Nanobody substitutions against a pyridoxamine 5'-phosphate oxidase family protein

The nanobody covered a largely hydrophobic helix face on its target, a pyridoxamine 5'-phosphate oxidase family protein, along with neighboring strands and loops that offered backbone groups and acidic side chains. All structures and outcomes here were predicted by computation, and none was confirmed by experiment.

Target sequence: MKALEFLNKAGVYYLATVDENNQAHVRPLGFVMEYNGKLTFCTSNQKDMFKQLIFNPKVELCCIDQNLNTLRILGEAVFVTSKETQAKALEIMPSLGQMYSVGDGKFEIFSIDKAKVSCCSMSGKKIDAEL

Starting nanobody sequence: QVQLVESGGGVVQPGRSLRLSCAASGFIKRIILMGWYRQAPGKQRELVARIIYTRNQINYADSVKGRFTISRDNSKNTMYLQMNSLKPEDTAVYYCAAMILTRGRKMEDHWGQGTQVTVSS

This is the structural model for those sequences.
């Protein structure tokens, strides 16, 4: 099972971050794409999430599908913001254009590096999953 | 309390160089991120270059890659932008921006006043 396909079918996933005081934060997100073989996401540099990711890149992503299988991805956020990555994100999800544009100074793109992927069923059985 | 002061802007001919400086001062525990943004009249502000200090990661706008180099001097809490091969489309007000962890362990965003760069014959 490919993690990108799982995330796209589920439509919503939850990203956990850690702030400068070691406090965990989590929020729902919907955008994902593949960029240079890595799962890649977006945010605004005006959000607390961005400040947290810049301070501490350690993240965990959690997502549940319609069968209540749980996908988890551990890794480190690396910002890859560029005209190319912004344009690709807007092409994949044009509704982002209501908030962002290429080069607007706030639209940020990040990948998860050193990703460790796992998936389990509702009963706790391991399901094979890969990037 | 925390202040960012830009310097080094000016008027130059196309193909020439300028070096911008941004000095951060005040009760700073740690600089987390510093960067240069620019805004031309009637245009949106855009990222030019930045350093993510906690990761030693540098990002450039595609329009300046290969021509601009961002650097830092941690002993002076100063960031630089070396702008080579300047073009008329680089004409803008250039702003320094920083994300700072204060001595009170509060994350703060700060902006400089802006410095004008004009590239014209």
């Amino acid at each position: 099972m490919k993690a990108l396909e799982f995330l796209n079918k589920a439509g919503v996933y939850y990203l956990a971050t850690v702030d400068e005081n070691n406090q965990a934060h989590v929020r729902p997100l919907g955008f994902v794409m593949e960029y240079n073989g890595k799962l890649t996401f977006c945010t605004s540099n005006q959000k607390d999430m961005f400040k947290q990711l810049i301070f501490n890149p350690k993240v965990e992503l959690c997502c549940i599908d319609q069968n209540l299988n749980t996908l988890r991805i551990l890794g480190e956020a690396v910002f890859v913001t560029s005209k190319e990555t912004q344009a690709k994100a807007l092409e994949i999800m044009p509704s982002l254009g209501q908030m962002y544009s290429v080069g607007d100074g706030k639209f940020e793109i990040f990948s998860i590096d050193k990703a460790k992927v796992s998936c389990c069923s509702m009963s706790g059985k391991k399901i094979d999953a890969e990037l | 309390q925390v202040q960012l002061v830009e310097s080094g802007g000016g008027v130059v001919q196309p193909g020439r160089s300028l070096r911008l400086s941004c000095a951060a001062s005040g009760f700073i525990k740690r600089i987390i991120l510093m960067g240069w943004y620019r805004q031309a009249p009637g245009k949106q502000r855009e990222l030019v270059a930045r350093i993510i200090y906690t990761r030693n990661q540098i990002n450039y706008a595609d329009s300046v890659k290969g021509r601009f180099t961002i650097s830092r001097d941690n002993s002076k809490n100063t960031m630089y932008l070396q702008m080579n091969s300047l073009k008329p489309e680089d004409t803008a007000v250039y702003y320094c921006a920083a994300m700072i962890l204060t001595r009170g362990r509060k994350m703060e965003d700060h902006w400089g006043q802006g410095t004008q760069v004009t590239v014209s014959s």

The target helix presented Phe50, Lys51, Ile54 and Phe55, flanked by Phe79 and Glu108 on strands and by Glu20 and Pro57 in loops. Each nanobody mutant was compared with the parent sequence, meaning the best design up to that point.

1. Arg105 to Gly removed a CDR3 side chain that had hydrogen bonded to the backbone of target Glu20. The substitution was predicted to be deleterious and was dropped. The mutant could not be placed reliably, but the loss of that bond, or the added flexibility of glycine, may have loosened the loop.

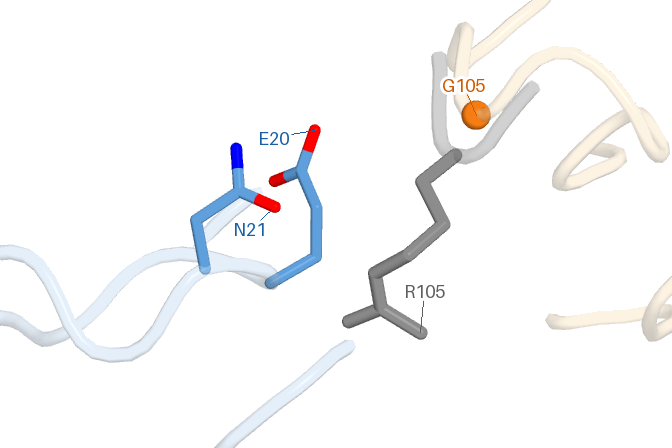
Arg105 to Gly, with the old side chain in gray, the new residue in orange, and target Glu20 and Asn21 in blue. Each close-up shows one of several predicted models, with close polar atoms joined by dashes; some don't hold up in repeat predictions, and the text doesn't count them.

2. Ile52 to Leu altered a CDR2 residue that rested against Ile54 of the target helix. The modelled interaction got weaker, so Ile52 stayed. No dependable geometry emerged for the leucine. Since the two isomers are similarly hydrophobic, the position of the branch probably mattered.

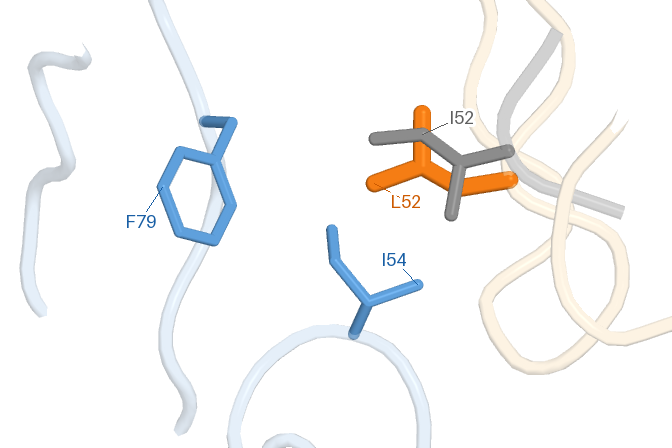
Ile52 to Leu, shown with target Ile54 and Phe79.

3. Gln57 to Thr shortened a CDR2 side chain that hydrogen bonded to the backbone of target Phe79. The calculation disfavored the mutant, and it was set aside. Its contacts were uncertain, though threonine may simply have been too short to carry a polar group to that strand.

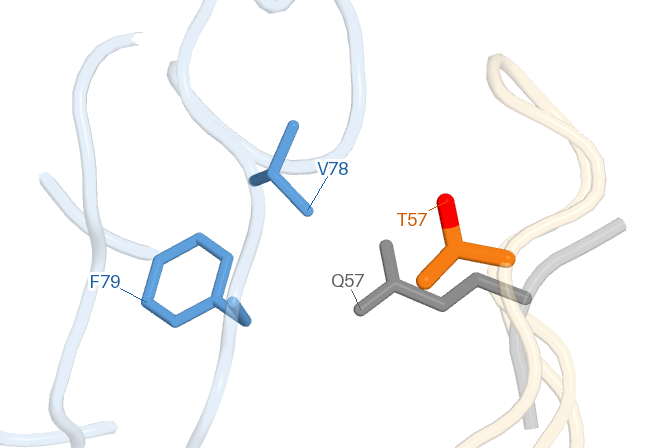
Gln57 to Thr beside target Val78 and Phe79.

4. Arg105 to Leu put a hydrophobic side chain in place of the one bonded to the target's Glu20 backbone. This was predicted to destabilize the complex, and the parent sequence was retained. The pose was unresolved, but a leucine side chain cannot donate a hydrogen bond and would seem a poor partner for a polar loop.

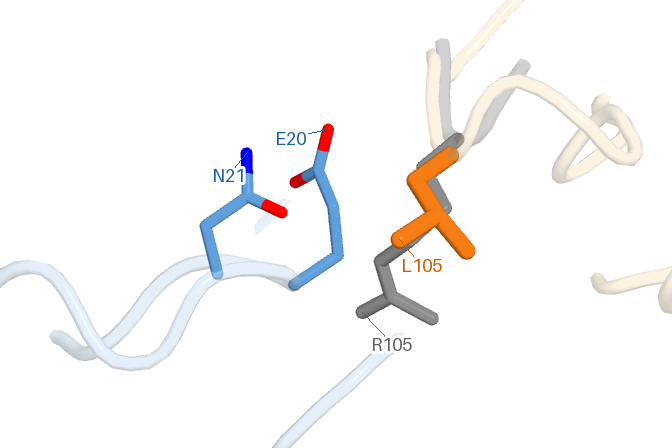
Arg105 to Leu near target Glu20 and Asn21.

5. Arg55 to Lys exchanged one long, basic residue for another where CDR2 lay against target Pro57. The change was predicted to be neutral and was not adopted. Lysine may have offered similar reach and charge, although the model was too uncertain to show equivalent contacts.

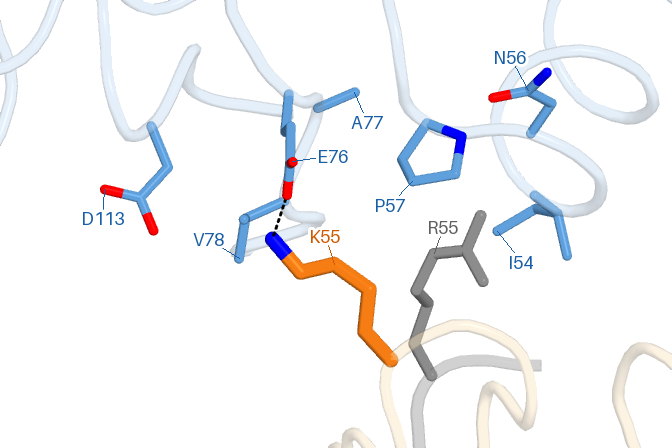
Arg55 to Lys among target residues including Ile54, Pro57, Glu76 and Asp113.

6. Arg105 to Tyr brought an aromatic ring to the position that hydrogen bonded to the main chain of target Glu20. The modelled interaction weakened, and arginine was kept. Tyrosine had no well-defined placement. Taken with glycine and leucine, it suggested that neither bulk nor a hydroxyl could replace arginine's flexible reach and positive charge.

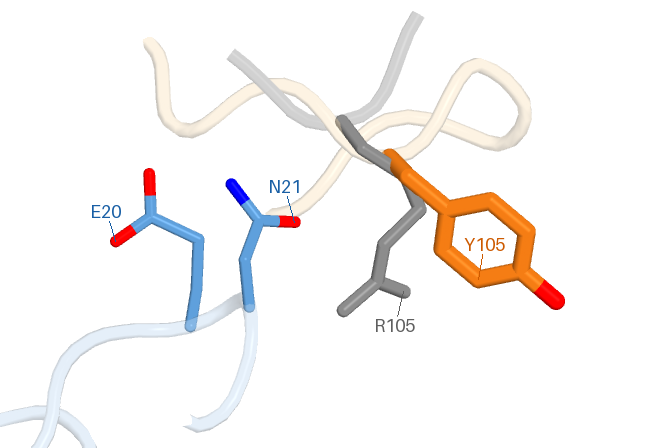
Arg105 to Tyr, with target Glu20 and Asn21.

7. Met107 to Ile introduced a branched side chain at a CDR3 position in contact with target Glu20. It was predicted to stabilize the complex, and the mutant became the parent sequence. Ile107 still touched Glu20, added a backbone hydrogen bond to it, and also packed against target Lys51 and Phe55. Nearby, nanobody Arg105 gained a backbone hydrogen bond to target Asn21. The stiffer, beta-branched residue may have settled CDR3 where it could engage both the loop and the helix.

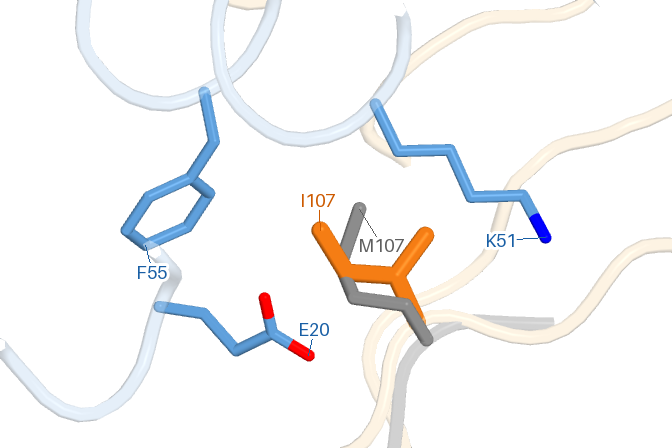
Met107 to Ile amid target Glu20, Lys51 and Phe55.

8. Thr54 to Trp enlarged a small CDR2 residue that hydrogen bonded to the backbone of target Ile54. The calculation strongly disfavored it, so threonine remained. No trustworthy pose was obtained. A position so close to the target's main chain probably had little room for an indole ring, and the hydroxyl was lost as well.

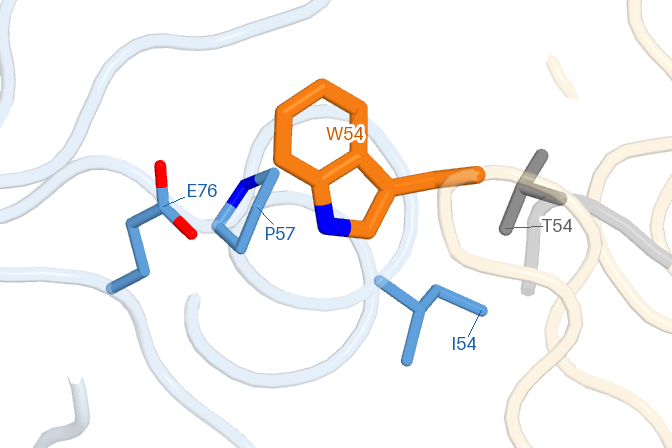
Thr54 to Trp, shown with target Ile54, Pro57 and Glu76.

9. Gln57 to Thr, now in the parent sequence carrying Ile107, again replaced the amide bonded to the backbone of target Phe79. It was predicted to be deleterious and was discarded. The threonine's contacts remained unclear, but the same result in both backgrounds supported a need for glutamine's reach.

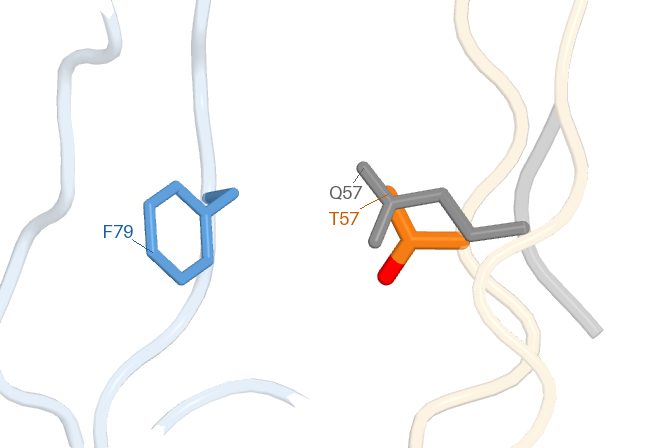
Gln57 to Thr next to target Phe79.

10. Arg30 to Thr changed a CDR1 residue that only grazed target Phe55. The modelled interaction got weaker, leaving Arg30 in place. The mutant's arrangement was uncertain, and so slight an original contact did not explain the loss.

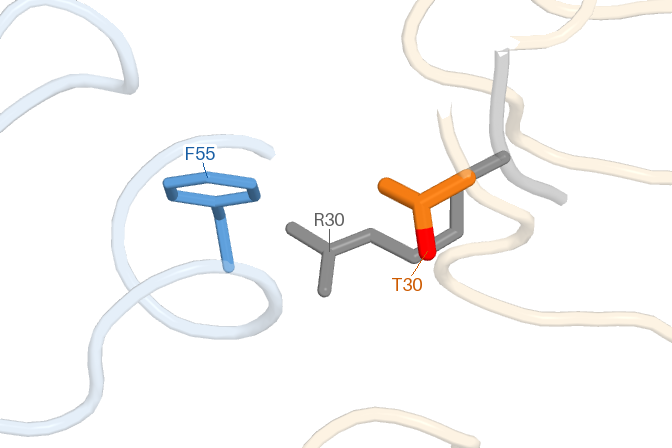
Arg30 to Thr near target Phe55.

11. Arg50 to Glu reversed the charge of a CDR2 residue that formed a salt bridge with target Glu108. This was predicted to destabilize the complex greatly and was rejected. Although no reliable structure resulted, the likely cause was that an attractive pair had become two carboxylates repelling each other.

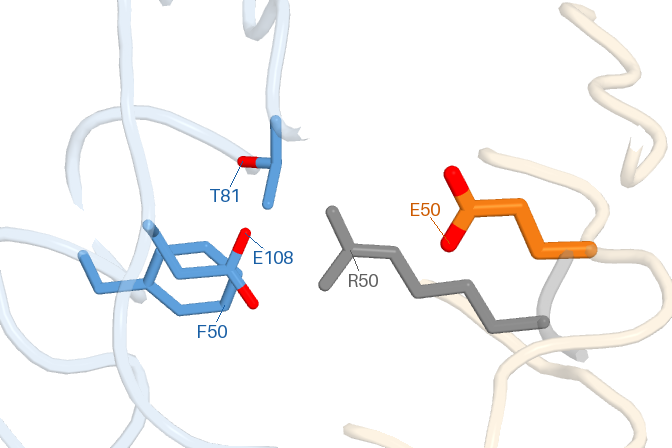
Arg50 to Glu, with target Phe50, Thr81 and Glu108.

12. Asn59 to Gln lengthened a CDR2 side chain that had made no consistent contact with the target. The calculation favored it, and Gln59 joined Ile107 in the parent sequence. The glutamine hydrogen bonded to the backbone of target Phe79, presumably because the extra methylene brought its amide within range. Elsewhere, nanobody Gln44 came to rest on target Asp104, and nanobody Arg55 gained a salt bridge with target Glu76 while losing hydrogen bonds to the backbone of target Leu53 and Ile54. Nanobody Asp62 also lost contact with target Lys83, so the benefit may have reflected a wider adjustment as well as the new bond.

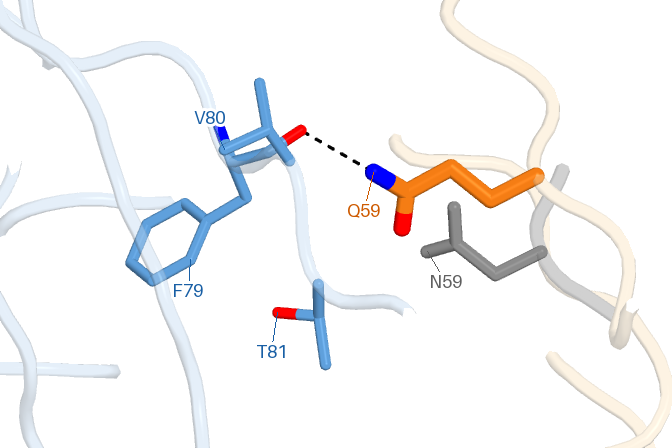
Asn59 to Gln alongside target Phe79, Val80 and Thr81.

13. Arg105 to Asp replaced a residue that by then hydrogen bonded to target Asn21 as well as to the Glu20 backbone. The substitution was predicted to be deleterious and was not kept. Aspartate lost those bonds and only brushed both residues. Its negative charge may have been unwelcome near Glu20, but what all the replacements at this position shared was the absence of a long, cationic hydrogen bond donor.

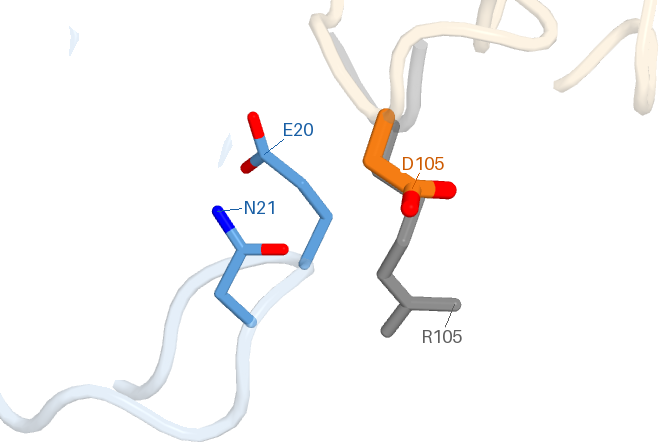
Arg105 to Asp beside target Glu20 and Asn21.

14. Lys106 to Ala trimmed a CDR3 residue in marginal contact with target Glu20. The modelled interaction became weaker, and lysine was retained. Alanine made the same faint contact, so the contacts did not account for the result. A longer-range attraction between the lysine and the acidic Glu20 was one possibility.

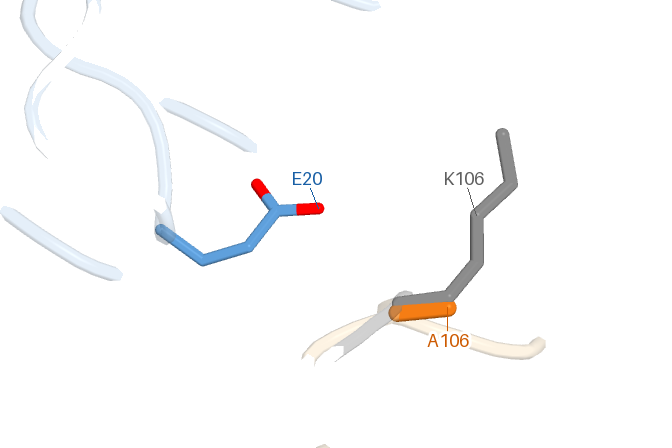
Lys106 to Ala near target Glu20.

15. Ile32 to Leu moved the branch of a CDR1 side chain that lay against target Ile54 and Phe55. The change was predicted to be beneficial and was carried into the parent sequence. Leu32 packed against Phe55 alone, while nanobody Met99 gained a contact with target Ile54. The new shape may have let CDR1 and CDR3 share the hydrophobic helix face more snugly.

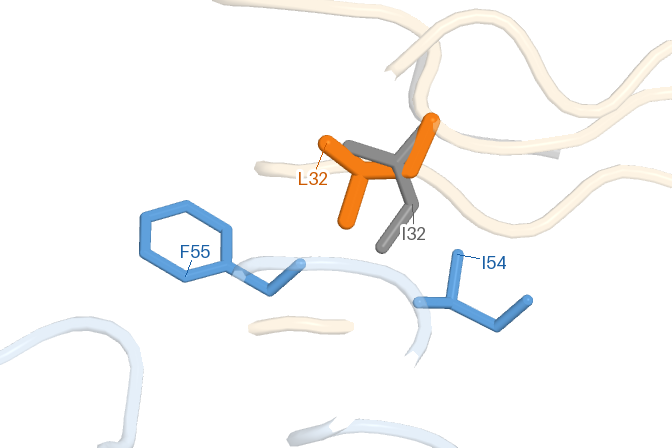
Ile32 to Leu, shown with target Ile54 and Phe55.

16. Arg30 to Tyr placed an aromatic ring where CDR1 lightly touched target Phe55. The modelled interaction was essentially unchanged, and Arg30 stayed. Tyrosine made no lasting contact with the target. Because it was tolerated where threonine had not been, a large residue without beta branching may have suited the loop, although the parent sequences differed.

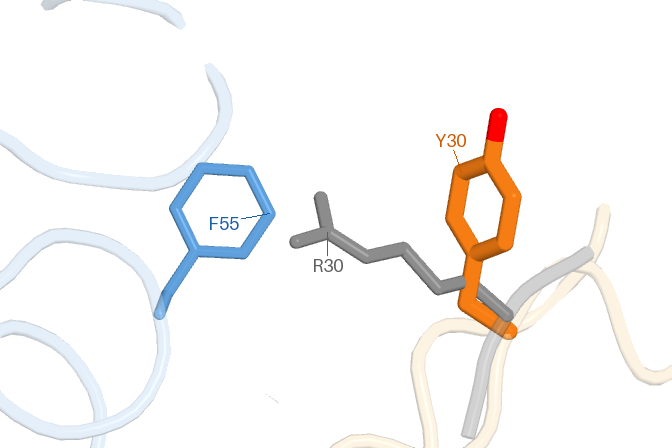
Arg30 to Tyr, with target Phe55.

17. Ile107 to Leu swapped isomers at the CDR3 position packed against target Glu20, Lys51 and Phe55. It was predicted to be neutral, so the parent sequence stood. Leucine touched the same residues, suggesting that either branched aliphatic side chain fitted here and that beta branching was not essential.

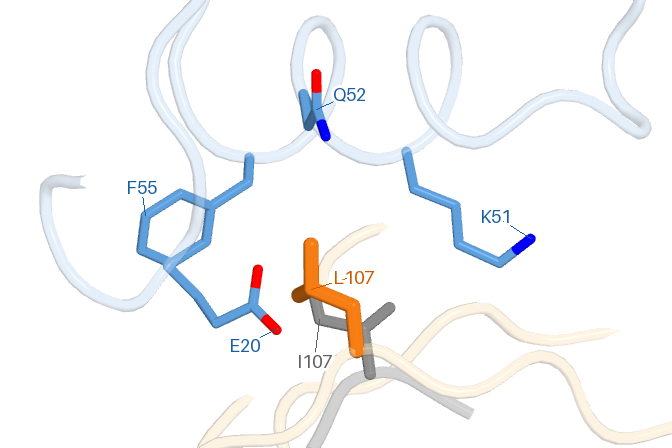
Ile107 to Leu amid target Glu20, Lys51, Gln52 and Phe55.

The highest-ranked variant in the series combined Ile32 to Leu, Asn59 to Gln and Met107 to Ile. The calculation favored it over the starting nanobody by a wide margin, and its interface was predicted with moderate confidence.

Final nanobody sequence: QVQLVESGGGVVQPGRSLRLSCAASGFIKRILLMGWYRQAPGKQRELVARIIYTRNQIQYADSVKGRFTISRDNSKNTMYLQMNSLKPEDTAVYYCAAMILTRGRKIEDHWGQGTQVTVSS

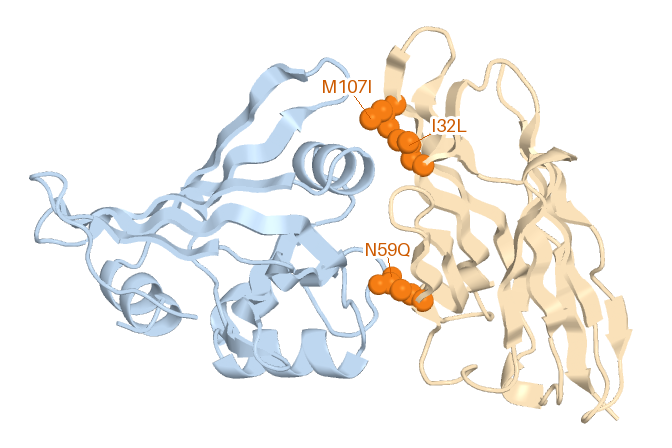
The whole final complex, with the target in pale blue, the nanobody in pale orange, and the side chains that differ from the start as orange spheres.

Against this target, the predictions favored aliphatic side chains over the helix. Nanobody Leu32, Leu33, Ile52, Met99 and Ile107 together covered target Phe50, Lys51, Ile54 and Phe55. The preferred shape depended on the site, with leucine ranking above isoleucine at nanobody position 32, below it at 52, and level with it at 107.

Around that patch, the predictions favored polar side chains of the proper length to meet the target's backbone. Nanobody Gln57 and Gln59 reached target Phe79, the small Thr54 bonded to target Ile54, and Arg105 bonded to target Glu20. Complementary charges completed the modelled interface, pairing nanobody Arg50, Arg55 and Asp109 with target Glu108, Glu76 and Lys51, respectively. The roles of nanobody Leu33, Met99 and Asp109 rested on contacts alone, since they were never varied.

The changes most strongly disfavored were an acidic residue at nanobody position 50 and a bulky ring at 54. The predictions also argued against shortening Gln57, replacing Arg105, or cutting back Arg30 or Lys106 to a small residue, even though those last two hardly met the target.